Client: The target is an acylphosphatase from Bacillaceae, and the site is a patch of loops with an adjoining helix and strands. The binder is an antibody Fv.

Target sequence: MIVHIIFDGRVQGVGFRYSVMQKALEYGINGWVRNNDDGTVEMEGEGTEEQVKMFVESLRTWPNRFIKVTNKKITYLEVEKGYKKFSIVG

Starting Fv: VH: QVQLQESGPGLVKPSQTLSLTCSFSGFSLSNRVFRAGWIRQPSGKGLEWLAHIFGDDDAYYNPSLKSRLTISKDTSKNQVSLKITSVTAADTAVYFCARVNWNTEAHDSWGQGTLVTVSS VL: DIQMTQSTSSLSASVGDRVTITCRASQSILGFLNWYQQKPGKAVKLLIYWASSLQSGVPSRFSGSGSGTDYTLTISSLQQEDFATYFCQQNYNGGYTFGQGTKLEIK

In silico complex, binder last:
């Protein structure tokens, strides 16, 4: 299962991508996260249905008080891409 | 190349307001991903974070000092300012401004620092 | 807030030595740790971010490691220009606290 997410808000320059990566590692999610030129952050994560569900639920809270997520666009895909690690790619 | 230069009064009397200015060159303060702030170092002591300001003018402060601090920016002058009210001798320090890097989220560019002494 | 402790305030070493500087957080900070170098009369310099990532332009003799609460900065072969004060700093919770510094002195 693939989850694709676009985050909007105060999500760049505040440790957000690193926090997403740490959450992905915690739940066994492989994939990537990047800063987009429009100020959003985009990610794609791969795991079992249960891993993805737990990972997505963890995205409701953040340790860093500077992080402010105002919107999430979440899309689920029933495909496998074969990601082997989770990387910050941009 | 991003460069930062602090400007301050040198000497301030107790109970007055300390005002500091940091001039930036090499990038615009109006960028919404801009983030910078102030760190101080009392003589012979460690570094203490004071405040950050973001491109949208949101400001965050060291909780132990928050009631006395105000950070602001002037995009037309490309400057960040800090005010500290009701100063005491404990506020004597070298004051640094620094930029928070967009990608690393660390303080990657620092000014040289300006000494401020609080004395009668 | 999260306290950062550098248990050694001063450390003497010779050129060519391997030097390790330690930093401990009062709670787990999950690698949200930076290392800085300060020399008299010079701007503070970022060395390491995210516990182990080397800042651009920093010599490869510098490395960082650690997880949870315990972090280290290592200089693999000390050079004359490395005599300075070193600070760790956490940015896990937006509190931005520094260790008190470790001064690295010649001999």
């Amino acid at each position: 299962m693939i989850v694709h997410i676009i985050f909007d808000g105060r999500v760049q320059g505040v440790g957000f991508r690193y926090s997403v990566m740490q959450k992905a590692l915690e739940y066994g999610i492989n994939g990537w996260v990047r800063n987009n030129d429009d100020g959003t952050v985009e990610m794609e994560g791969e795991g079992t249905e249960e891993q993805v569900k737990m990972f997505v639920e963890s995205l409701r809270t953040w340790p860093n008080r500077f992080i402010k997520v105002t919107n999430k666009k979440i899309t689920y895909l029933e495909v496998e891409k074969g990601y082997k690690k989770f990387s910050i790619v941009g | 190349q991003v460069q930062l230069q602090e400007s301050g009064p040198g000497l301030v009397k107790p109970s007055q307001t300390l005002s500091l200015t940091c001039s930036f060159s090499g990038f615009s303060l109006s960028n919404r991903v801009f983030r910078a702030g102030w760190i101080r170092q009392p003589s012979g002591k460690g570094l203490e974070w004071l405040a950050h300001i973001f491109g949208d003018d949101d400001a965050y402060y060291n909780p132990s000092l928050k009631s006395r601090l105000t950070i602001s920016k002037d995009t037309s002058k490309n400057q960040v300012s800090l005010k500290i009210t009701s100063v005491t001798a404990a506020d004597t320090a070298v004051y640094f401004c620094a930029r928070v890097n967009w990608n690393t989220e660390a303080h990657d560019s620092w000014g040289q620092g300006t000494l401020v002494t609080v004395s009668s | 807030d999260i306290q950062m402790t550098q248990s050694t305030s001063s450390l003497s070493a010779s050129v060519g030595d391997r030097v390790t500087i330690t930093c401990r957080a009062s709670q787990s900070i999950l690698g949200f740790l930076n290392w800085y170098q300060q020399k008299p009369g010079k701007a503070v310099k970022l060395l390491i971010y995210w516990a182990s990532s080397l800042q651009s332009g920093v010599p490869s003799r510098f490395s960082g490691s650690g997880s949870g609460t315990d972090y280290t900065l290592t200089i693999s072969s000390l050079q004359q220009e490395d005599f300075a004060t070193y600070f760790c700093q956490q940015n896990y919770n937006g509190g931005y606290t520094f260790g008190q510094g470790t001064k690295l002195e010649i001999k």

Consultant: All structures and binding effects here are computed predictions, not experimental measurements. Numbering runs sequentially along each chain, without an antibody scheme. Each step is compared with the parent, meaning the best design so far.

Client: Light-chain N93 only grazes target P63, N64 and R65. Is N93->R a neutral replacement?

Consultant: No, it is predicted to be highly detrimental. No reliable pose emerges, and such faint original contacts don't explain the loss.

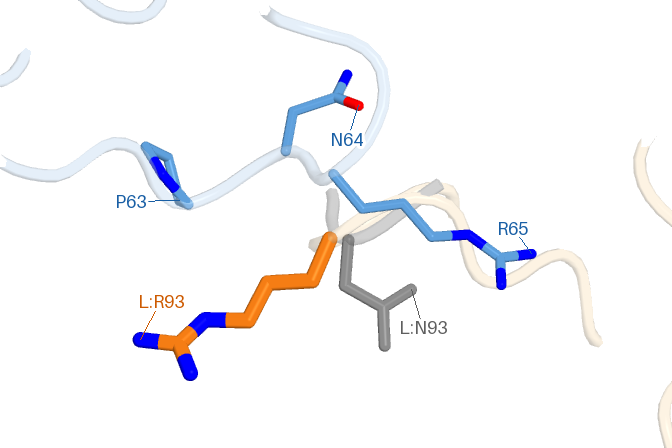
Light-chain N93->R beside target P63, N64 and R65, with the old side chain gray, the new one orange and the target's residues blue. Dashes in these pictures mark polar contacts in a single prediction; the discussion ignores those that don't recur across predictions.

Client: Heavy-chain E105, in CDR-H3, lies against target G13, V14 and G15 and hydrogen-bonds to the G15 backbone. How does E105->M compare with the parent?

Consultant: Predicted binding is far worse, with no dependable placement. That target loop probably needs a carboxylate to accept its backbone hydrogen bonds.

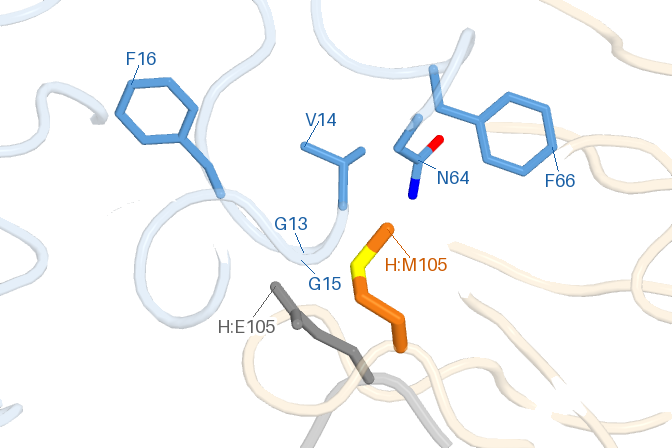
Heavy-chain E105->M laid onto the parent's pose, with target G13, V14, G15 and F16.

Client: Heavy-chain Y60, in CDR-H2, rests on target F66. Does Y60->L compromise recognition?

Consultant: Yes, modelled recognition suffers badly, and the pose is uncertain. Short, branched leucine may lack the reach or shape to cover that ring.

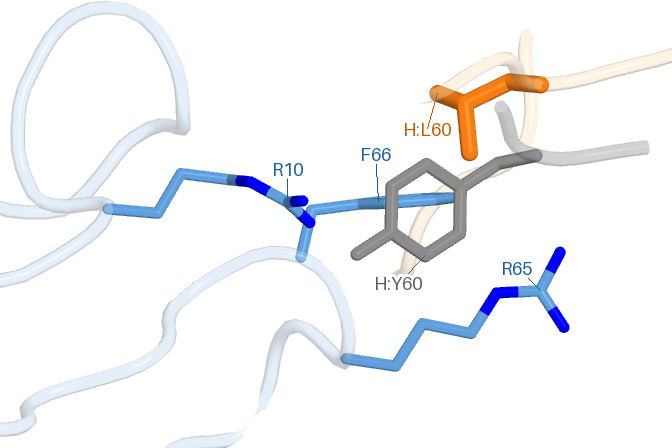
Heavy-chain Y60->L beside target R10, R65 and F66.

Client: The backbone of light-chain G94, in CDR-L3, hydrogen-bonds to target R65. Suppose I claim G94->P binds better. Do you agree?

Consultant: I disagree; it is expected to bind worse. There is no trustworthy pose, but proline may forbid the backbone shape that glycine allows here.

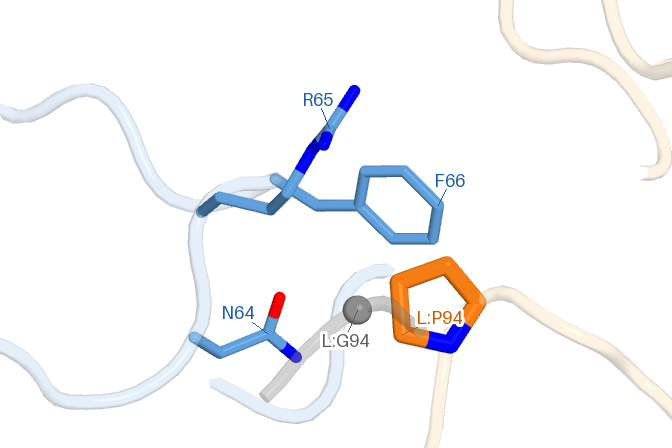
Light-chain G94->P beside target N64, R65 and F66.

Client: Light-chain F32, in CDR-L1, sits against Y18 and S19 on the target helix. Is F32->M neutral?

Consultant: Yes, about neutral in the prediction, so the parent stays. Methionine keeps the contact with target Y18, though not S19, suggesting that another hydrophobic side chain can stand in for the ring.

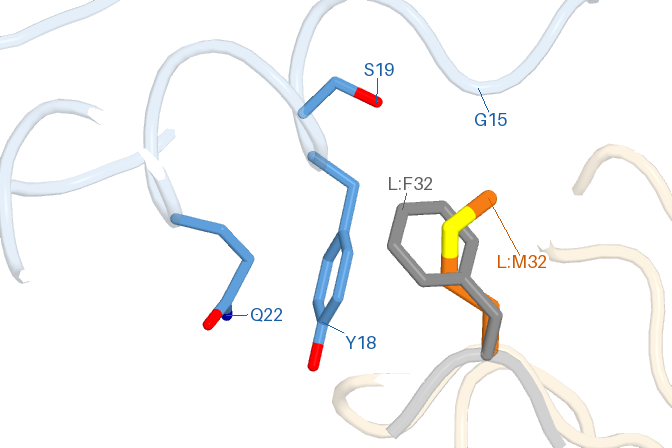
Light-chain F32->M beside target G15, Y18, S19 and Q22.

Client: Light-chain Y92, in CDR-L3, leans on target P63. Following Y92->D, how does binding compare?

Consultant: Computed binding is comparable, and the replacement isn't kept. Aspartate finds no lasting partner. Target R65 loses its bonds to heavy-chain Y61 and light-chain G94, and target S19 loses light-chain F32. Possibly in compensation, heavy-chain R32 gains a salt bridge to target D8 and a bond to the G9 backbone, while heavy-chain V33 meets target Q12.

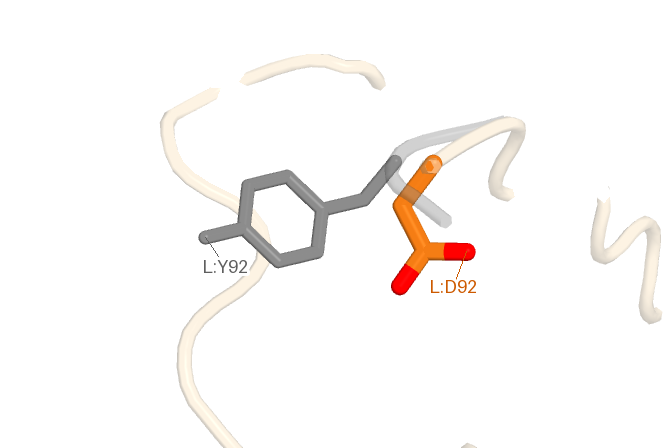
Light-chain Y92->D with the parent laid onto the new pose and no target residue near enough to draw.

Client: Heavy-chain W102, in CDR-H3, presses against target Q12 and N35. Does W102->P compromise recognition?

Consultant: No, predicted recognition improves, and this becomes the parent. Proline's backbone hydrogen-bonds to target R17, N35 and the G13 backbone. Heavy-chain R32 and V33 gain the same contacts as in the previous step, while heavy-chain Y61 releases target R65 and light-chain F32 leaves target S19. Proline may hold the loop in a shape suited to backbone bonding.

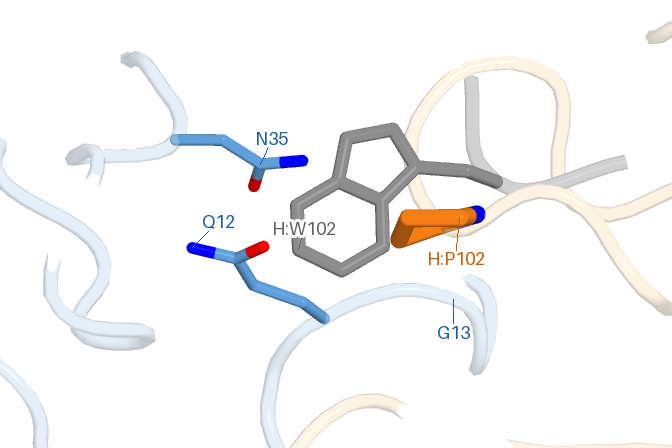
Heavy-chain W102->P beside target Q12, G13 and N35.

Client: So heavy-chain P102 now bonds to target G13, R17 and N35. Would you agree that P102->G makes a better binder?

Consultant: No, it is predicted to bind worse. The bonds to target R17 and N35 survive, but the one to G13 goes. Flexible glycine probably steadies the loop less well.

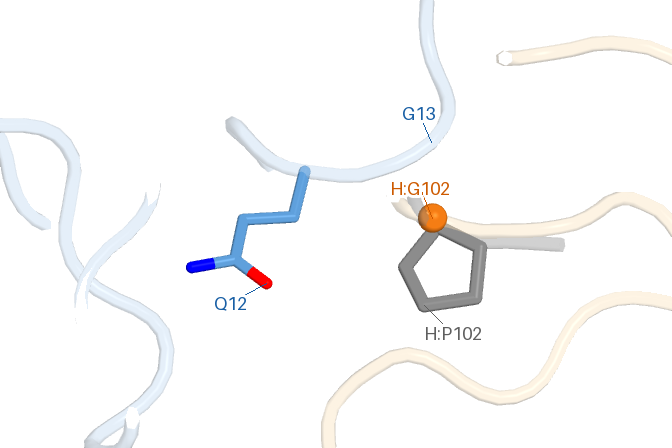
Heavy-chain P102->G beside target Q12 and G13.

Client: In this parent, heavy-chain Y60 hydrogen-bonds to target R10 and touches R65 and F66. Is Y60->M neutral?

Consultant: Yes, modelled binding is about level, and tyrosine stays. Methionine touches only target F66, which loses its contact with light-chain Y96. A long, pliable side chain may fit where leucine doesn't, although those variants have different parents.

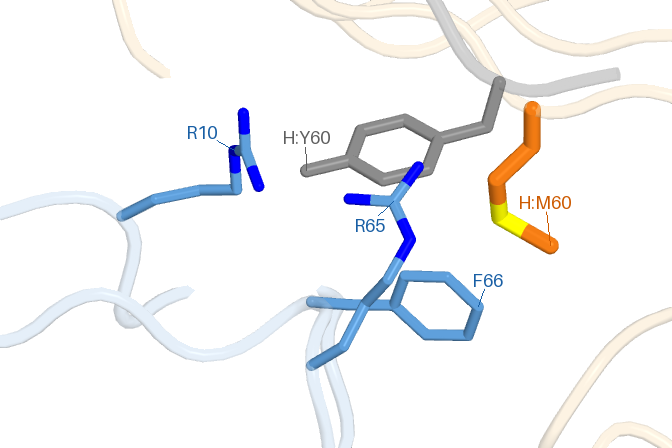
Heavy-chain Y60->M beside target R10, R65 and F66.

Client: Heavy-chain F54, in CDR-H2, nestles among target R10, V14 and F66. How does F54->E compare with the parent?

Consultant: It is expected to bind worse. Glutamate retains only the contact with target R10, and its charge likely suits the hydrophobic V14 and F66 poorly.

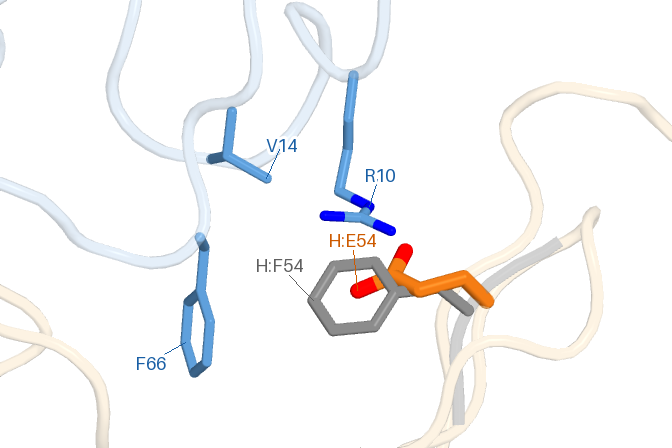
Heavy-chain F54->E beside target R10, V14 and F66.

Client: Heavy-chain E105 now touches target G13 and G15 and bonds to the V14 and G15 backbone. Does E105->D compromise recognition?

Consultant: No, predicted recognition improves greatly, and the replacement is carried forward. Aspartate bonds to the backbone of target G13 as well as V14 and G15, so the shorter side chain seems to seat its carboxylate better. Heavy-chain P102 trades its bond with target G13 for contact with Q12, and heavy-chain N103 loses a bond to target N35. Light-chain F32 regains target S19, and light-chain N91 bonds to target N64.

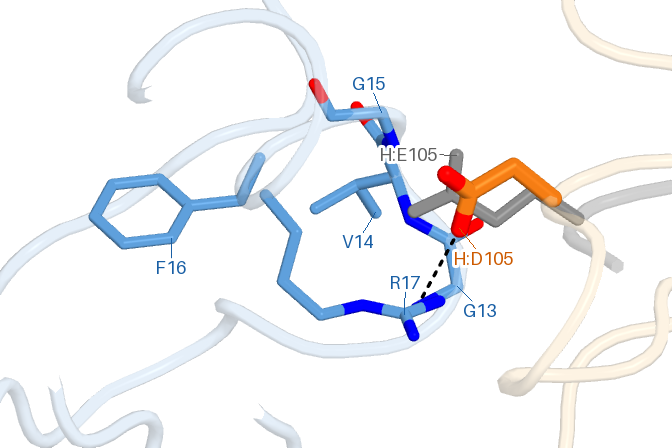
Heavy-chain E105->D beside target G13, V14, G15, F16 and R17.

Client: Heavy-chain Y60 currently bonds to target R10 and covers F66. Is Y60->W a neutral change?

Consultant: Yes, it is computed to be roughly neutral, so the parent stands. Tryptophan lies against target R65 and F66 without the R10 bond, which suggests that bond is dispensable.

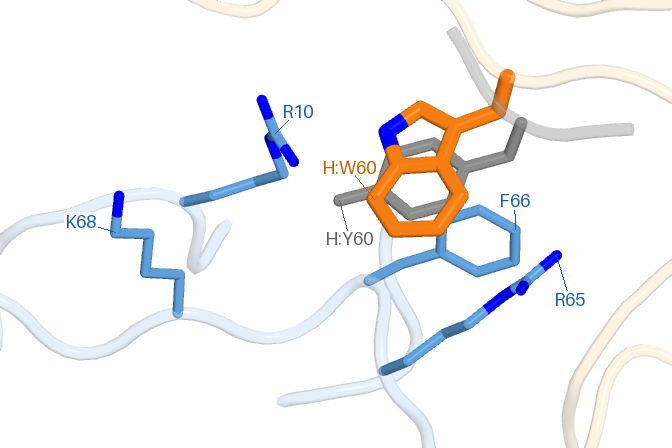
Heavy-chain Y60->W beside target R10, R65, F66 and K68.

Client: Light-chain N91, in CDR-L3, bonds through its backbone to target N64. Where does N91->T leave binding?

Consultant: Predicted binding is comparable, and asparagine stays. Threonine only brushes target N64, but a new bond from the light-chain W50 backbone to target Y18 may offset that.

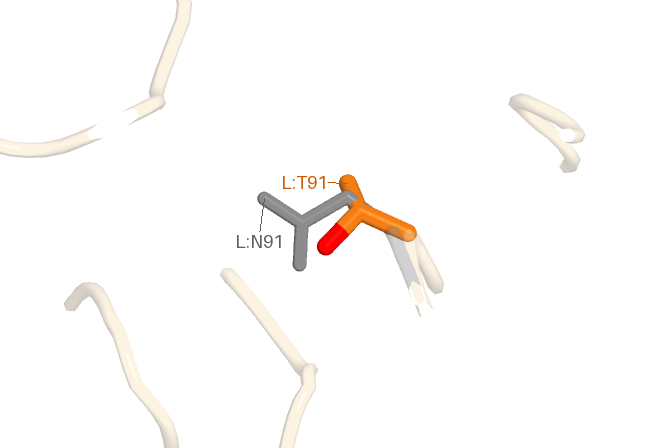
Light-chain N91->T, with no target residue near enough to draw.

Client: Light-chain G31, in CDR-L1, hardly reaches target Y18. Does G31->I compromise recognition?

Consultant: Yes, modelled recognition weakens. Isoleucine does settle against target Y18, but light-chain F32 loses target S19. The added bulk may disturb its neighbour's fit.

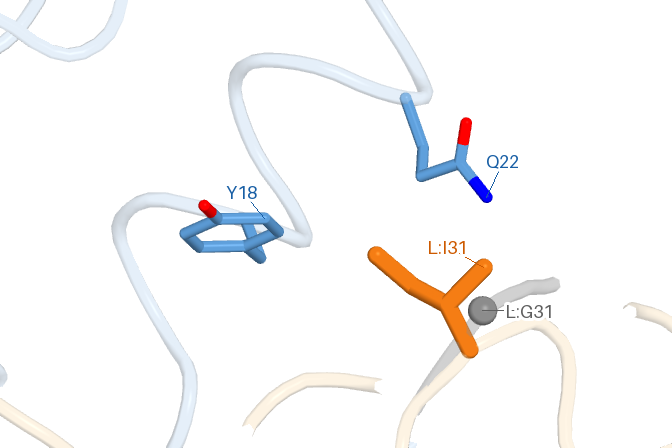
Light-chain G31->I beside target Y18 and Q22.

Client: Heavy-chain R35, in CDR-H1, bonds to the target G13 backbone and contacts F66. Say R35->K binds better: agree or disagree?

Consultant: Agree, it is predicted to bind better and becomes the parent. Lysine keeps those contacts, while heavy-chain V100 meets target G13 and the light-chain G94 backbone bonds to target N64. Its slimmer tip may let nearby loops sit closer.

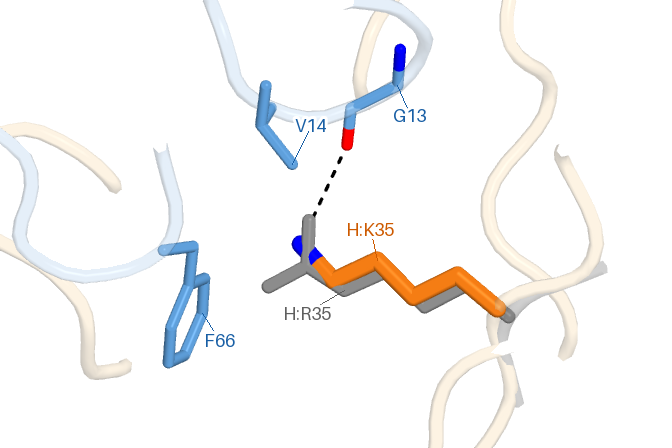
Heavy-chain R35->K beside target G13, V14 and F66.

Client: Heavy-chain D105 bonds to the backbone of target G13, V14 and G15, and now forms a salt bridge with R17. Is D105->N neutral?

Consultant: No, it is predicted to be severely detrimental. Asparagine merely touches target V14. Heavy-chain K35 and F54 lose target F66, and heavy-chain R32 leaves target D38 to bond with R10, bringing like charges together. Heavy-chain N103 does gain a bond to target R17. Since asparagine is about aspartate's size, the missing charge is the likely cause.

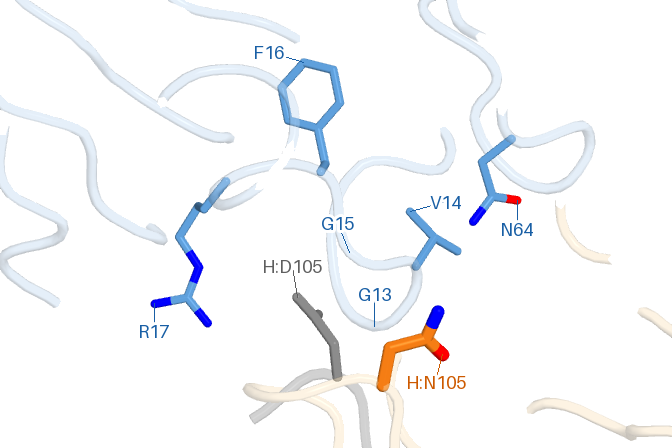
Heavy-chain D105->N beside target G13, V14, G15 and R17.

Client: Light-chain F32 now lies against target G15, Y18 and S19. After F32->R, how does the binder compare?

Consultant: Computed binding is far worse. Arginine still touches target Y18 and hydrogen-bonds to S19 and the G15 backbone, but heavy-chain D105 loses its salt bridge with target R17. A positive charge here may upset the aspartate's network.

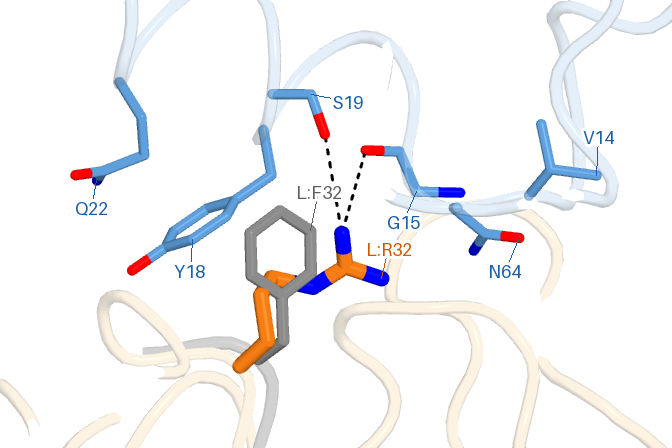
Light-chain F32->R beside target G15, Y18 and S19.

Client: Heavy-chain V33, in CDR-H1, contacts target Q12. Does V33->I compromise recognition?

Consultant: No, predicted recognition is essentially unaffected, and valine stays. Isoleucine makes the same contact, so its extra carbon apparently adds little.

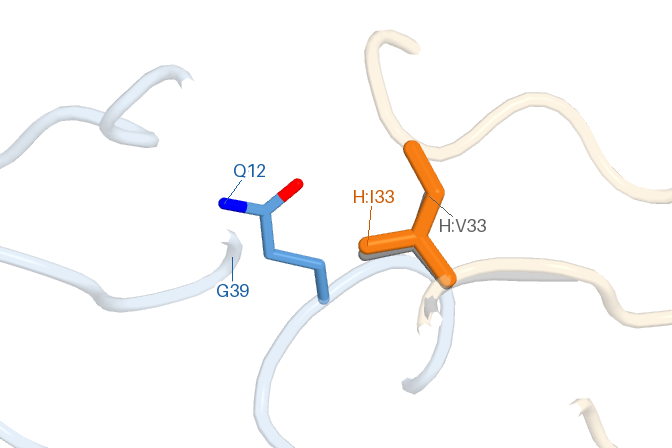
Heavy-chain V33->I beside target Q12 and G39.

Client: Which design comes out best overall?

Consultant: The one carrying heavy-chain W102->P, E105->D and R35->K. It is predicted to bind far better than the start, with a confidently modelled interface.

Its sequence: VH: QVQLQESGPGLVKPSQTLSLTCSFSGFSLSNRVFKAGWIRQPSGKGLEWLAHIFGDDDAYYNPSLKSRLTISKDTSKNQVSLKITSVTAADTAVYFCARVNPNTDAHDSWGQGTLVTVSS VL: DIQMTQSTSSLSASVGDRVTITCRASQSILGFLNWYQQKPGKAVKLLIYWASSLQSGVPSRFSGSGSGTDYTLTISSLQQEDFATYFCQQNYNGGYTFGQGTKLEIK

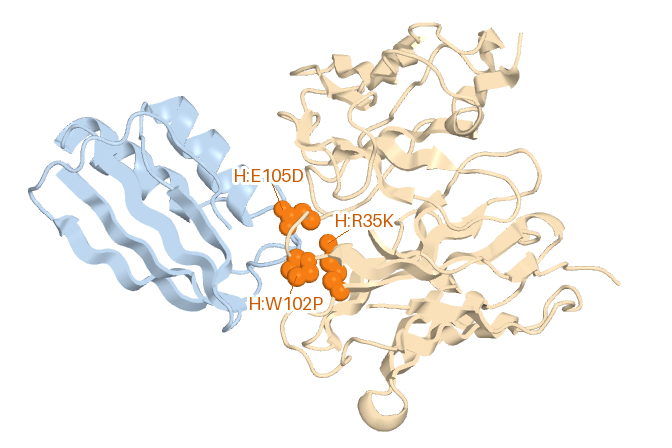
The whole final complex, with the target pale blue, the binder pale orange and side chains that differ from the start as orange spheres.

Client: What does this target want from a binder?

Consultant: Above all, the predictions favor a short carboxylate at heavy-chain 105, facing the backbone of target G13 to G15 and the charge of R17. Around it, they prefer rigid proline at heavy-chain 102 and lysine at heavy-chain 35.

They also favor hydrophobic cover for target F66, supplied by heavy-chain W49, F54 and Y60 and light-chain Y96, and for target Y18, supplied by light-chain F32 and W50. Heavy-chain 60 tolerates methionine or tryptophan, and light-chain 32 tolerates methionine. Salt bridges join heavy-chain D56 and D58 to target R10, and heavy-chain R32 to target D8, though no step tests them directly.

On the heavy chain, the predictions argue against an uncharged residue at 105, glycine at 102, glutamate at 54 and leucine at 60. On the light chain, they disfavor arginine at 32 or 93, isoleucine at 31 and proline at 94. A new contact may not pay if it unsettles those already in place.